The target was a peptidylprolyl isomerase from Lysinibacillus, or possibly one domain of it. The site was a patch of strands and loops that included the C-terminal end of the chain, and the binder was a nanobody. All structures here were modeled, so read every effect on binding as a prediction rather than a measurement.

Target sequence: MKKLLFFMFFTVFLFTACHSSTLSITEIEVVPDKVQKAMDEKSTLQLLNVVDQDVSYIVFRSKGTVTVDLETQNNTITIKLDVTNEQDNAIKQHVYKLTLEPHHDTIDIQINGKSTSIDLVTGI

Starting nanobody: EVQLVESGGGLVQAGGSLRLSCAASGRTFSLIITGWFRQAPGKERTFVARINLGPLMFYYADSVKGRFTISRDNAKNTVYLQMNSLKPEDTAIYYCAASEDPDSDGDFDYWGQGTQVTVSS

Computed backbone of the complex, before any changes:
């Protein structure tokens, strides 16, 4: 657990304590302004890390239907994107909010089981 | 060896935007940190932003947080500095710098030639 603000005397928050880095991934439809402003229109796969927070966003553009799953091994997080129904020609933008545990220092992204390079990494 | 080449500087009005690029060539696989510094006329060179690659971490000077965004294109070995809401105080020569040492706090191994950014009021 990174630096803790637990001594906000319960007043606040518990959200820092309760939100300190439970690993999760969720697709979001309402994209925060700072993410929207930093998204690259031409990248297939972009990772945006929120500086000084355990939150990252993954932007993935693909045809077809996309599902997401998450695996961990030690300090590595593997995000599994499975793409089906690729005969559908419409490219759709998917934005995922990824909450990390503080010790995770490696993100691997797989598309249909194949490790895939992240085109652009951005700090916001 | 490693060469760093900056581009994208120029003249812009206050409130405007510029994007700087730093293309790295040579033995780039050994670089762990890449970042930006700037030197205003008559002042010492100061830190702006950097990316550490193991683990992936991003850092900004307080004076640019929320206005500047650093990013890296992994295929091109290129680091970008997107500068928004520019102010006359941002006028400086901007230098790209890189290090093979993860403990380099401001003492970087490689430096580019610099690119001038001028923000008019």
């Amino acid at each position: 657990m990174k630096k803790l603000l637990f001594f906000m005397f319960f007043t606040v928050f518990l959200f820092t304590a309760c939100h300190s880095s439970t690993l999760s991934i969720t697709e979001i439809e309402v994209v925060p302004d700072k993410v929207q402003k930093a998204m690259d229109e031409k990248s297939t796969l972009q990772l945006l890390n929120v500086v000084d927070q355990d939150v990252s966003y993954i932007v993935f553009r693909s045809k077809g239907t996309v599902t997401v799953d998450l695996e961990t091994q030690n300090n590595t997080i593997t995000i599994k994107l499975d793409v089906t129904n690729e005969q559908d020609n419409a490219i759709k933008q998917h934005v995922y909010k990824l909450t990390l545990e503080p010790h995770h220092d490696t993100i691997d992204i797989q598309i249909n089981g194949k490790s895939t390079s992240i085109d652009l990494v951005t700090g916001i | 060896e490693v060469q760093l080449v900056e581009s994208g500087g120029g003249l812009v009005q206050a409130g405007g935007s510029l994007r700087l690029s730093c293309a790295a060539s040579g033995r780039t696989f050994s670089l762990i940190i890449t970042g930006w510094f700037r030197q205003a006329p008559g002042k010492e060179r100061t830190f702006v932003a950097r990316i550490n690659l193991g683990p992936l971490m991003f850092y900004y000077a307080d004076s640019v947080k929320g206005r500047f965004t650093i990013s890296r294109d992994n295929a091109k070995n290129t680091v970008y500095l997107q500068m928004n809401s520019l102010k006359p105080e941002d006028t400086a020569i901007y230098y790209c710098a890189a290090s093979e040492d993860p403990d380099s706090d401001g003492d970087f191994d490689y430096w580019g030639q610099g690119t001038q950014v001028t923000v008019s009021s």

Numbering runs sequentially along each chain, not by an antibody scheme. In the starting model, the nanobody's framework residues I70, R72 and N74 formed backbone hydrogen bonds with target G123, V121 and D119. From CDR2, P55 rested against target D105, L56 against target V121, and F58 across target N49, V121, T122 and G123. This design was the first baseline, meaning the best so far, and a script chose the mutations.

The first mutant combined P55->Y and F58->K in CDR2 with D101->S and G106->E in CDR3, and the predicted effect was strongly negative. No reliable bound structure emerged. The CDR3 residues had made no steady contact, so suspicion fell on CDR2, where a charged lysine replaced a well-packed ring, but no single mutation could be blamed.

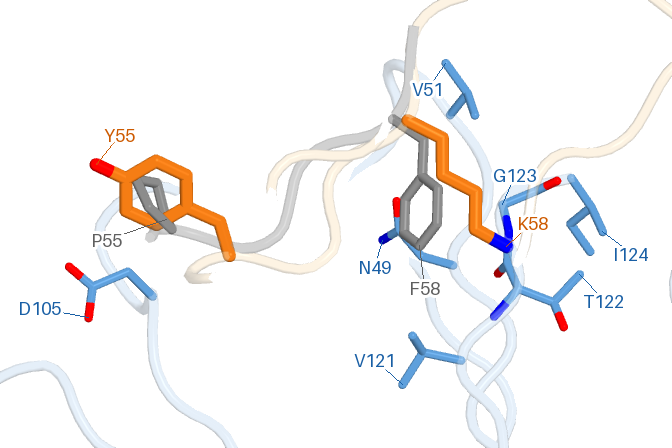
F58->K and P55->Y overlaid on the baseline pose, with old side chains in gray, new ones in orange, and target residues including N49, D105 and V121 in blue. Only one of the repeated predictions is pictured each time, with dashes for its possible hydrogen bonds; a bond that most other predictions lack is treated as absent in the text.

Pairing N52->L with F58->M, both in CDR2, also had a large negative predicted effect. Binder N52 had no regular partner on the target, while methionine exchanged the flat face of F58 for a flexible chain. The complex was too uncertain to show which change mattered.

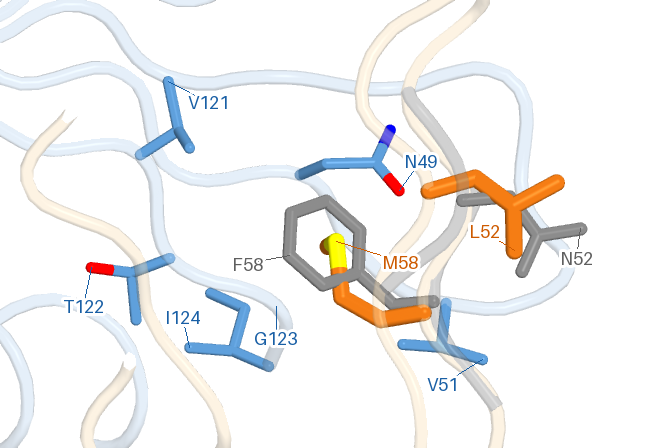
F58->M and N52->L overlaid on the baseline pose, with target N49, V51 and V121 to I124.

With P55->Y and F58->Y, the predicted effect was strongly negative. Binder Y55 packed against target I107, I118 and V121, and Y58 hydrogen-bonded to the backbone of target N49, V50 and V51. Nearby, binder G54 gained a backbone bond to target I107, and binder L56 traded target V121 for L100. These plausible contacts did not explain the loss.

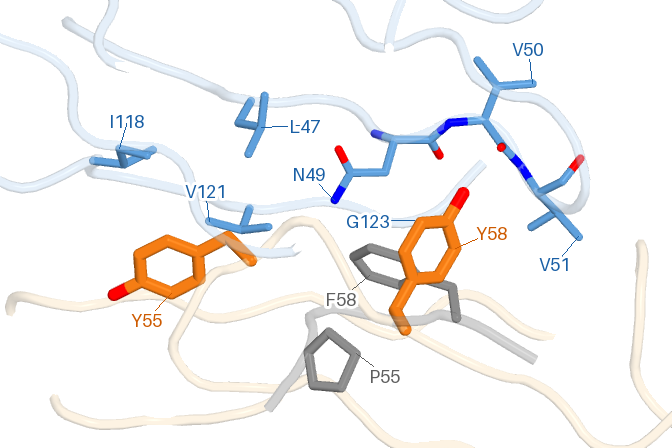
F58->Y and P55->Y with target N49, V50, V51, I118 and V121.

L56->E together with F58->Y gave a sharply negative prediction. The nanobody could not be placed with confidence. Glutamate put a charge where leucine had touched the nonpolar target V121, and shielding a charge from water is costly, though the tyrosine may have contributed too.

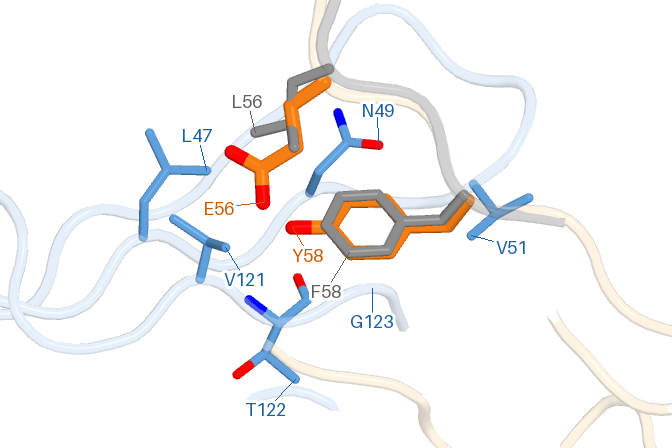
F58->Y and L56->E overlaid on the baseline pose, near target L47, N49 and V121.

The next mutant carried P55->N, L56->K, M57->Q and F58->S, with a heavily negative predicted effect. Four consecutive nonpolar CDR2 residues became polar or charged, and the model settled on no clear complex. The loop had probably lost too much of the greasy surface it presented around target V121.

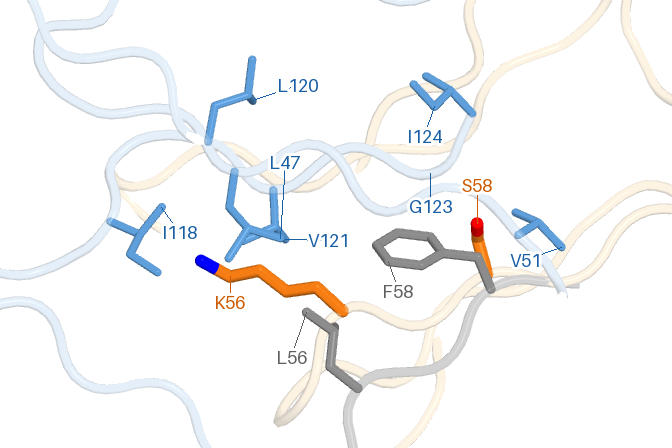
F58->S and L56->K overlaid on the baseline pose, near target V51, V121 and G123.

For P55->Y with F58->L, the predicted effect was about neutral, and the baseline stayed. Binder Y55 again reached target I107, I118 and V121, but L58 kept only target N49 from the old ring's partners. A gain at one position may have offset a loss at the other. This mutant differed from the double tyrosine only at 58, so leucine suited that position much better than tyrosine in this setting.

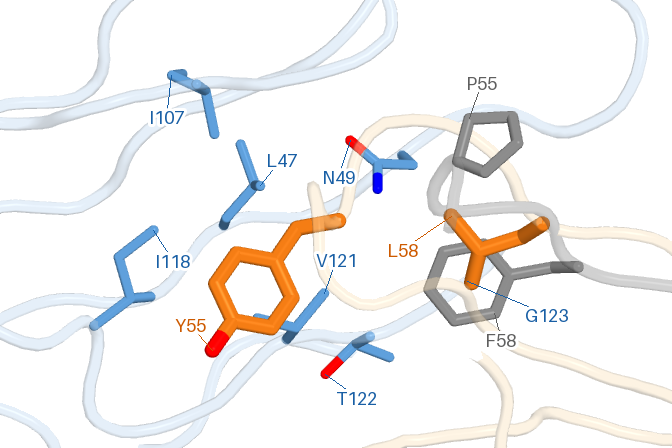
F58->L and P55->Y with target N49, I107, I118 and V121.

L56->I plus F58->N came out strongly negative in the prediction. There was no trustworthy pose to inspect. Isoleucine stays hydrophobic but branches closer to the backbone than leucine, while asparagine removed the ring that had covered target V121 to G123. Either could have unsettled the interface.

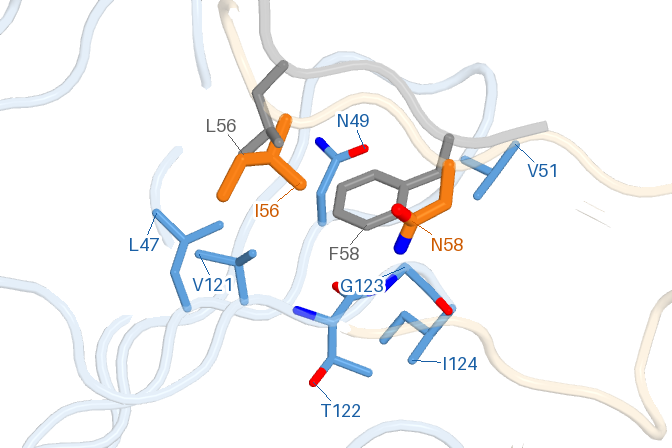
F58->N and L56->I overlaid on the baseline pose, near target L47, N49 and V121.

L31->T in CDR1 came with P55->Y, and the predicted effect was positive. Where proline had touched target D105, the larger tyrosine lay against the hydrophobic target residues I118 and V121. Binder G54 gained its backbone bond to target I107, and binder L56 left target V121 and picked up L100 and H104, this time with the nanobody's F58 still in place. Position 31 had no steady contact before or after, making the tyrosine the likelier cause, although it was not tested alone. Both mutations entered the baseline.

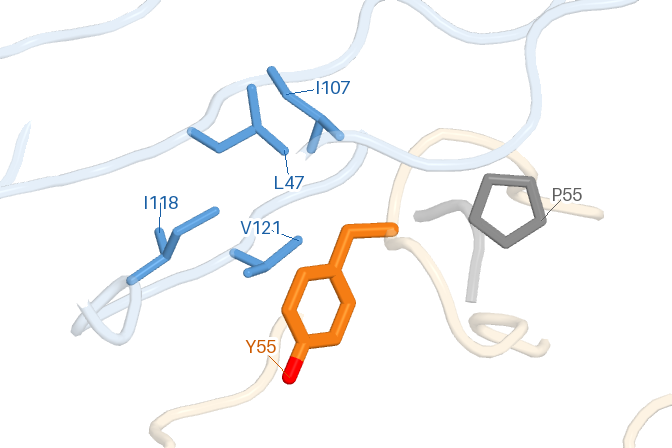
P55->Y with the old binder overlaid on the new pose, beside target L47, I107, I118 and V121.

On this new baseline, L56->P and F58->S had a large negative predicted effect. Binder L56 had been nestled among target L100, H104, D105, T106 and I107, and the mutant yielded no dependable complex. Proline has less reach and constrains the backbone, so it probably could not fill that space. The packing of binder F58 was removed at the same time.

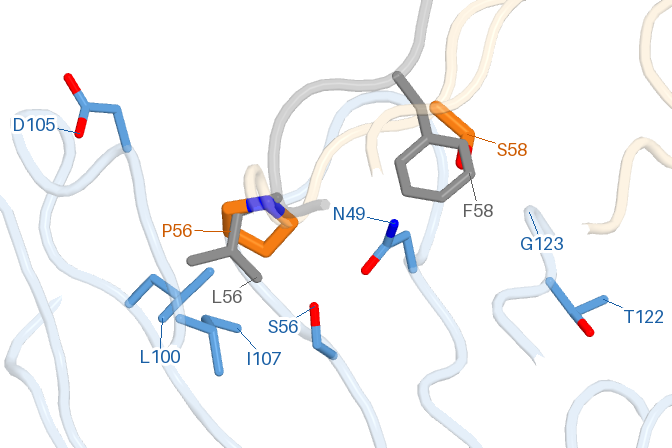
L56->P and F58->S with target N49, L100, D105, I107 and G123.

The prediction for G54->L with F58->N was strongly negative. Binder L54 kept the backbone bond to target I107, but N58 touched only target G123, a fraction of the ring's footprint, and binder L56 lost target H104. Reduced packing may have been responsible, or the loop may have needed glycine's flexibility at 54.

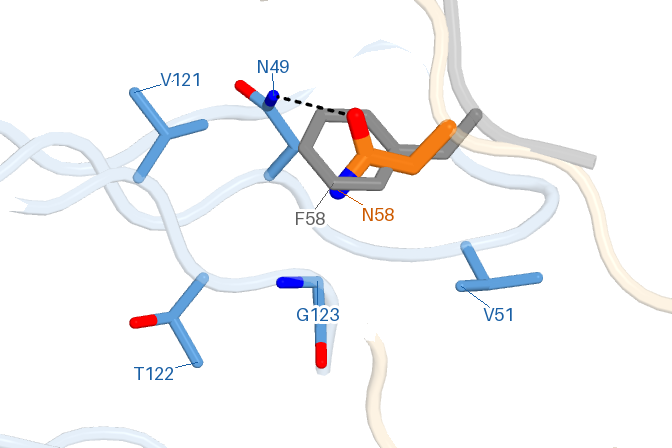
F58->N with target N49, V51, V121, T122 and G123.

Combining F58->M with D109->Q in CDR3 produced a positive predicted effect, and both were carried forward. Methionine retained the packing on target N49, V121, T122 and G123, dropping only V51, while binder position 109 had no steady contact in either form. The contacts offered no clear reason for the gain. F58->M had earlier fared badly alongside N52->L, a reminder that a mutation's company matters.

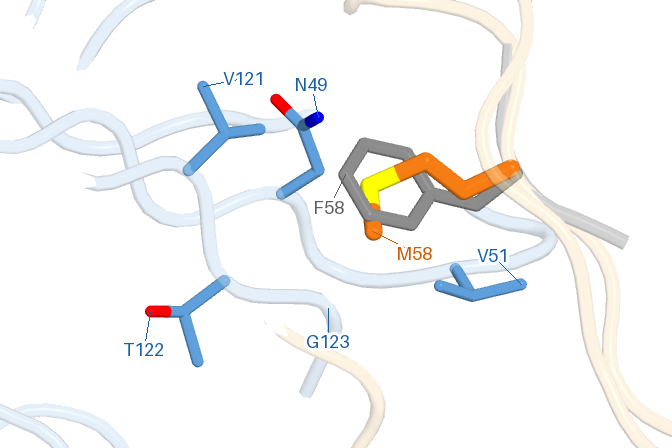
F58->M with target N49, V51 and V121 to G123.

I51->P, G54->N, L56->H and M57->E, all in CDR2, were strongly negative in predicted effect. No convincing pose remained. In the baseline, binder L56 had both packed into the target and made a backbone bond to its D105, which binder M57 also touched. Histidine made position 56 more polar, glutamate may have been repelled by that aspartate, and the other two changes could have distorted the loop.

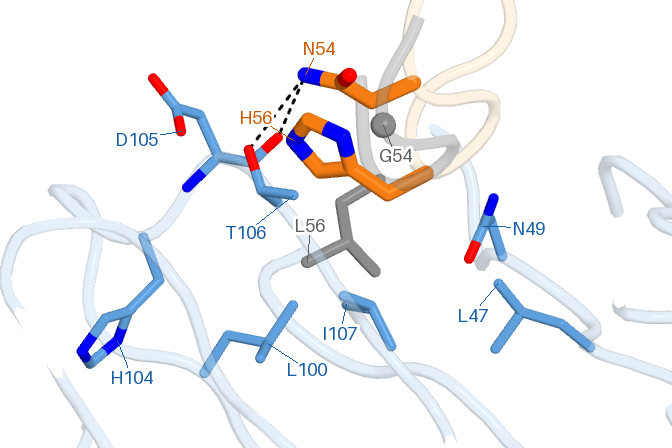
L56->H and G54->N with target L100, H104, D105 and I107.

I51->W with Y55->L had a negative predicted effect. Binder I51 had only grazed target V121, whereas tryptophan packed along V121, T122 and G123. Binder L55 kept a hydrogen bond from its backbone to target N49 but lost the tyrosine's packing on target I118 and V121. New contacts elsewhere apparently did not make up for that ring.

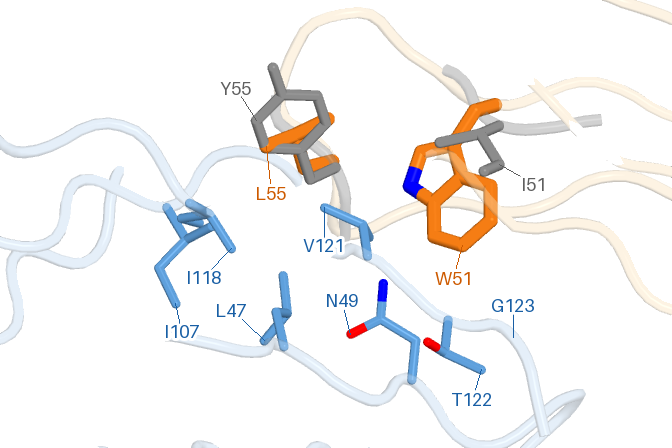
Y55->L and I51->W with target N49, I118 and V121 to G123.

When G54->S was paired with Y55->F, the predicted effect was large and negative. Phenylalanine preserved the packing on target I118 and V121 and added I107. Serine, however, gave up the backbone bond to target I107 for a bond to the backbone of target D105, and binder L56 lost its own bond to that residue. This rearrangement pointed toward the serine, although a cost from losing the tyrosine hydroxyl could not be excluded.

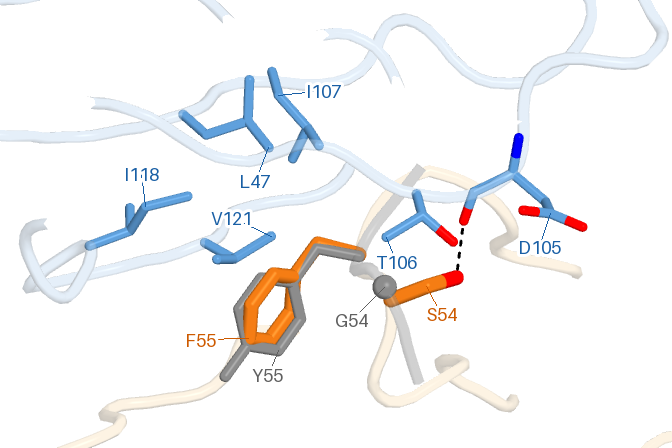
Y55->F and G54->S with target D105, T106, I107, I118 and V121.

A mutant bearing G54->S, L56->T, M58->F and Y59->W also drew a strongly negative prediction. Serine again switched from target I107 to D105, and the smaller, more polar T56 touched only target I107. Binder Y55 lost its bond to target N49, and binder M57 came away from target D105. Restoring F58 recovered that ring's old contacts and W59 made no steady ones, so the damage seemed to center on binder positions 54 and 56.

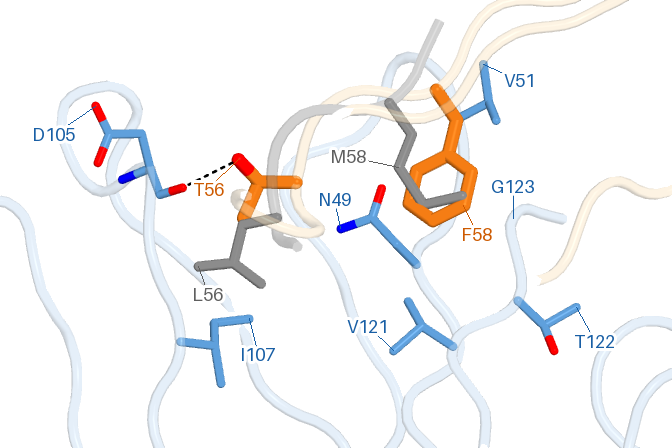
L56->T and M58->F with target N49, D105, I107 and V121.

T28->D in CDR1, M57->V and M58->S in CDR2, and D101->H in CDR3 together had a positive predicted effect. Serine replaced methionine's packing with hydrogen bonds to target N49, from both its backbone and its side chain. Valine kept the contact with target D105, binder I51 settled against target V121, and binder N52 bonded to the backbone of target D105. Binder positions 28 and 101 still had no steady contact. A small hydroxyl is a natural partner for an asparagine amide, and the earlier mutants with S58 had also lost L56, which may explain their different fate. No mutation was isolated, and all four joined the baseline.

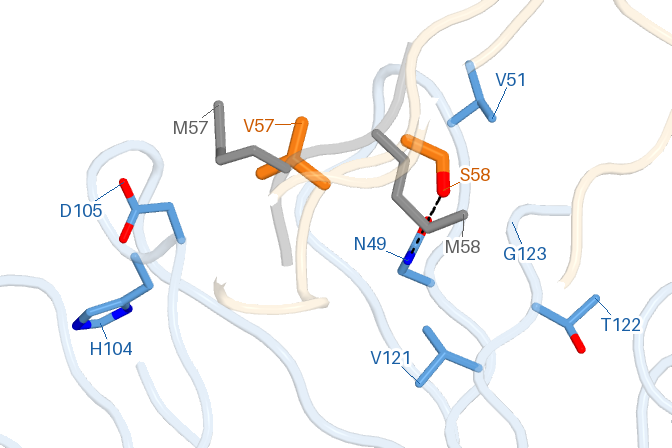
M58->S and M57->V with target N49, V51, H104 and D105.

For Y55->V, L56->G, V57->L and S58->K, the predicted effect was strongly negative. The model gave no credible arrangement of the two proteins. The mutations removed the ring lying on target I118 and V121, the leucine reaching target L47, L100 and I107, and the hydroxyl bonded to target N49, probably too many anchors to lose at once.

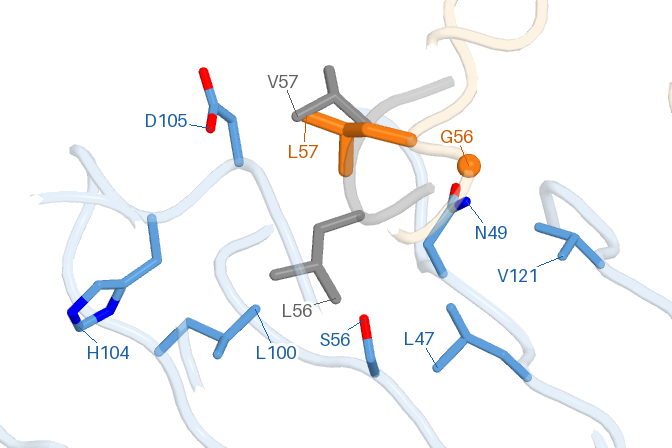
L56->G and V57->L overlaid on the baseline pose, near target L47, L100, H104 and D105.

The best design therefore carried T28->D, L31->T, P55->Y, M57->V, F58->S, D101->H and D109->Q. Relative to the start, their combined predicted effect was strongly positive, and the interface was modeled with confidence.

Final nanobody: EVQLVESGGGLVQAGGSLRLSCAASGRDFSTIITGWFRQAPGKERTFVARINLGYLVSYYADSVKGRFTISRDNAKNTVYLQMNSLKPEDTAIYYCAASEHPDSDGDFQYWGQGTQVTVSS

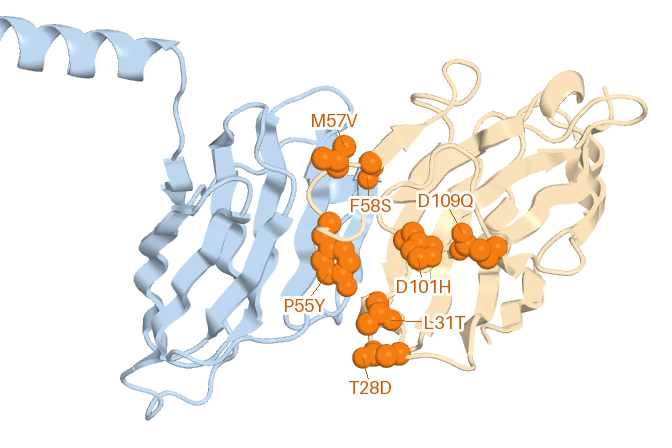
The final complex, with the target in pale blue, the nanobody in pale orange, and side chains that differ from the start as orange spheres.

For this target, the predictions favored a binder that engaged through CDR2 and the neighboring framework. Binder I70, R72 and N74 paired with the backbone of the target's C-terminal stretch, binder Y60 lay on target V51 and G123, and binder K65 formed a salt bridge with target D52. Those framework positions were never mutated, so their side-chain preferences remained untested.

Within CDR2, the favored pattern was glycine at 54, bonded to the backbone of target I107; tyrosine at 55, covering target I118 and V121; and leucine at 56, tucked among target L47, L100 and H104 to I107. Position 57 accepted nonpolar methionine or valine beside target D105. Position 58 depended on context, with phenylalanine or methionine supplying packing, or serine bonding to target N49 when binder Y55 and L56 were present. The predictions argued against replacing binder G54 or L56, putting charges at 56 to 58, or using tyrosine or asparagine at 58. Every mutant that did so had a strongly negative predicted effect, though each carried other mutations as well.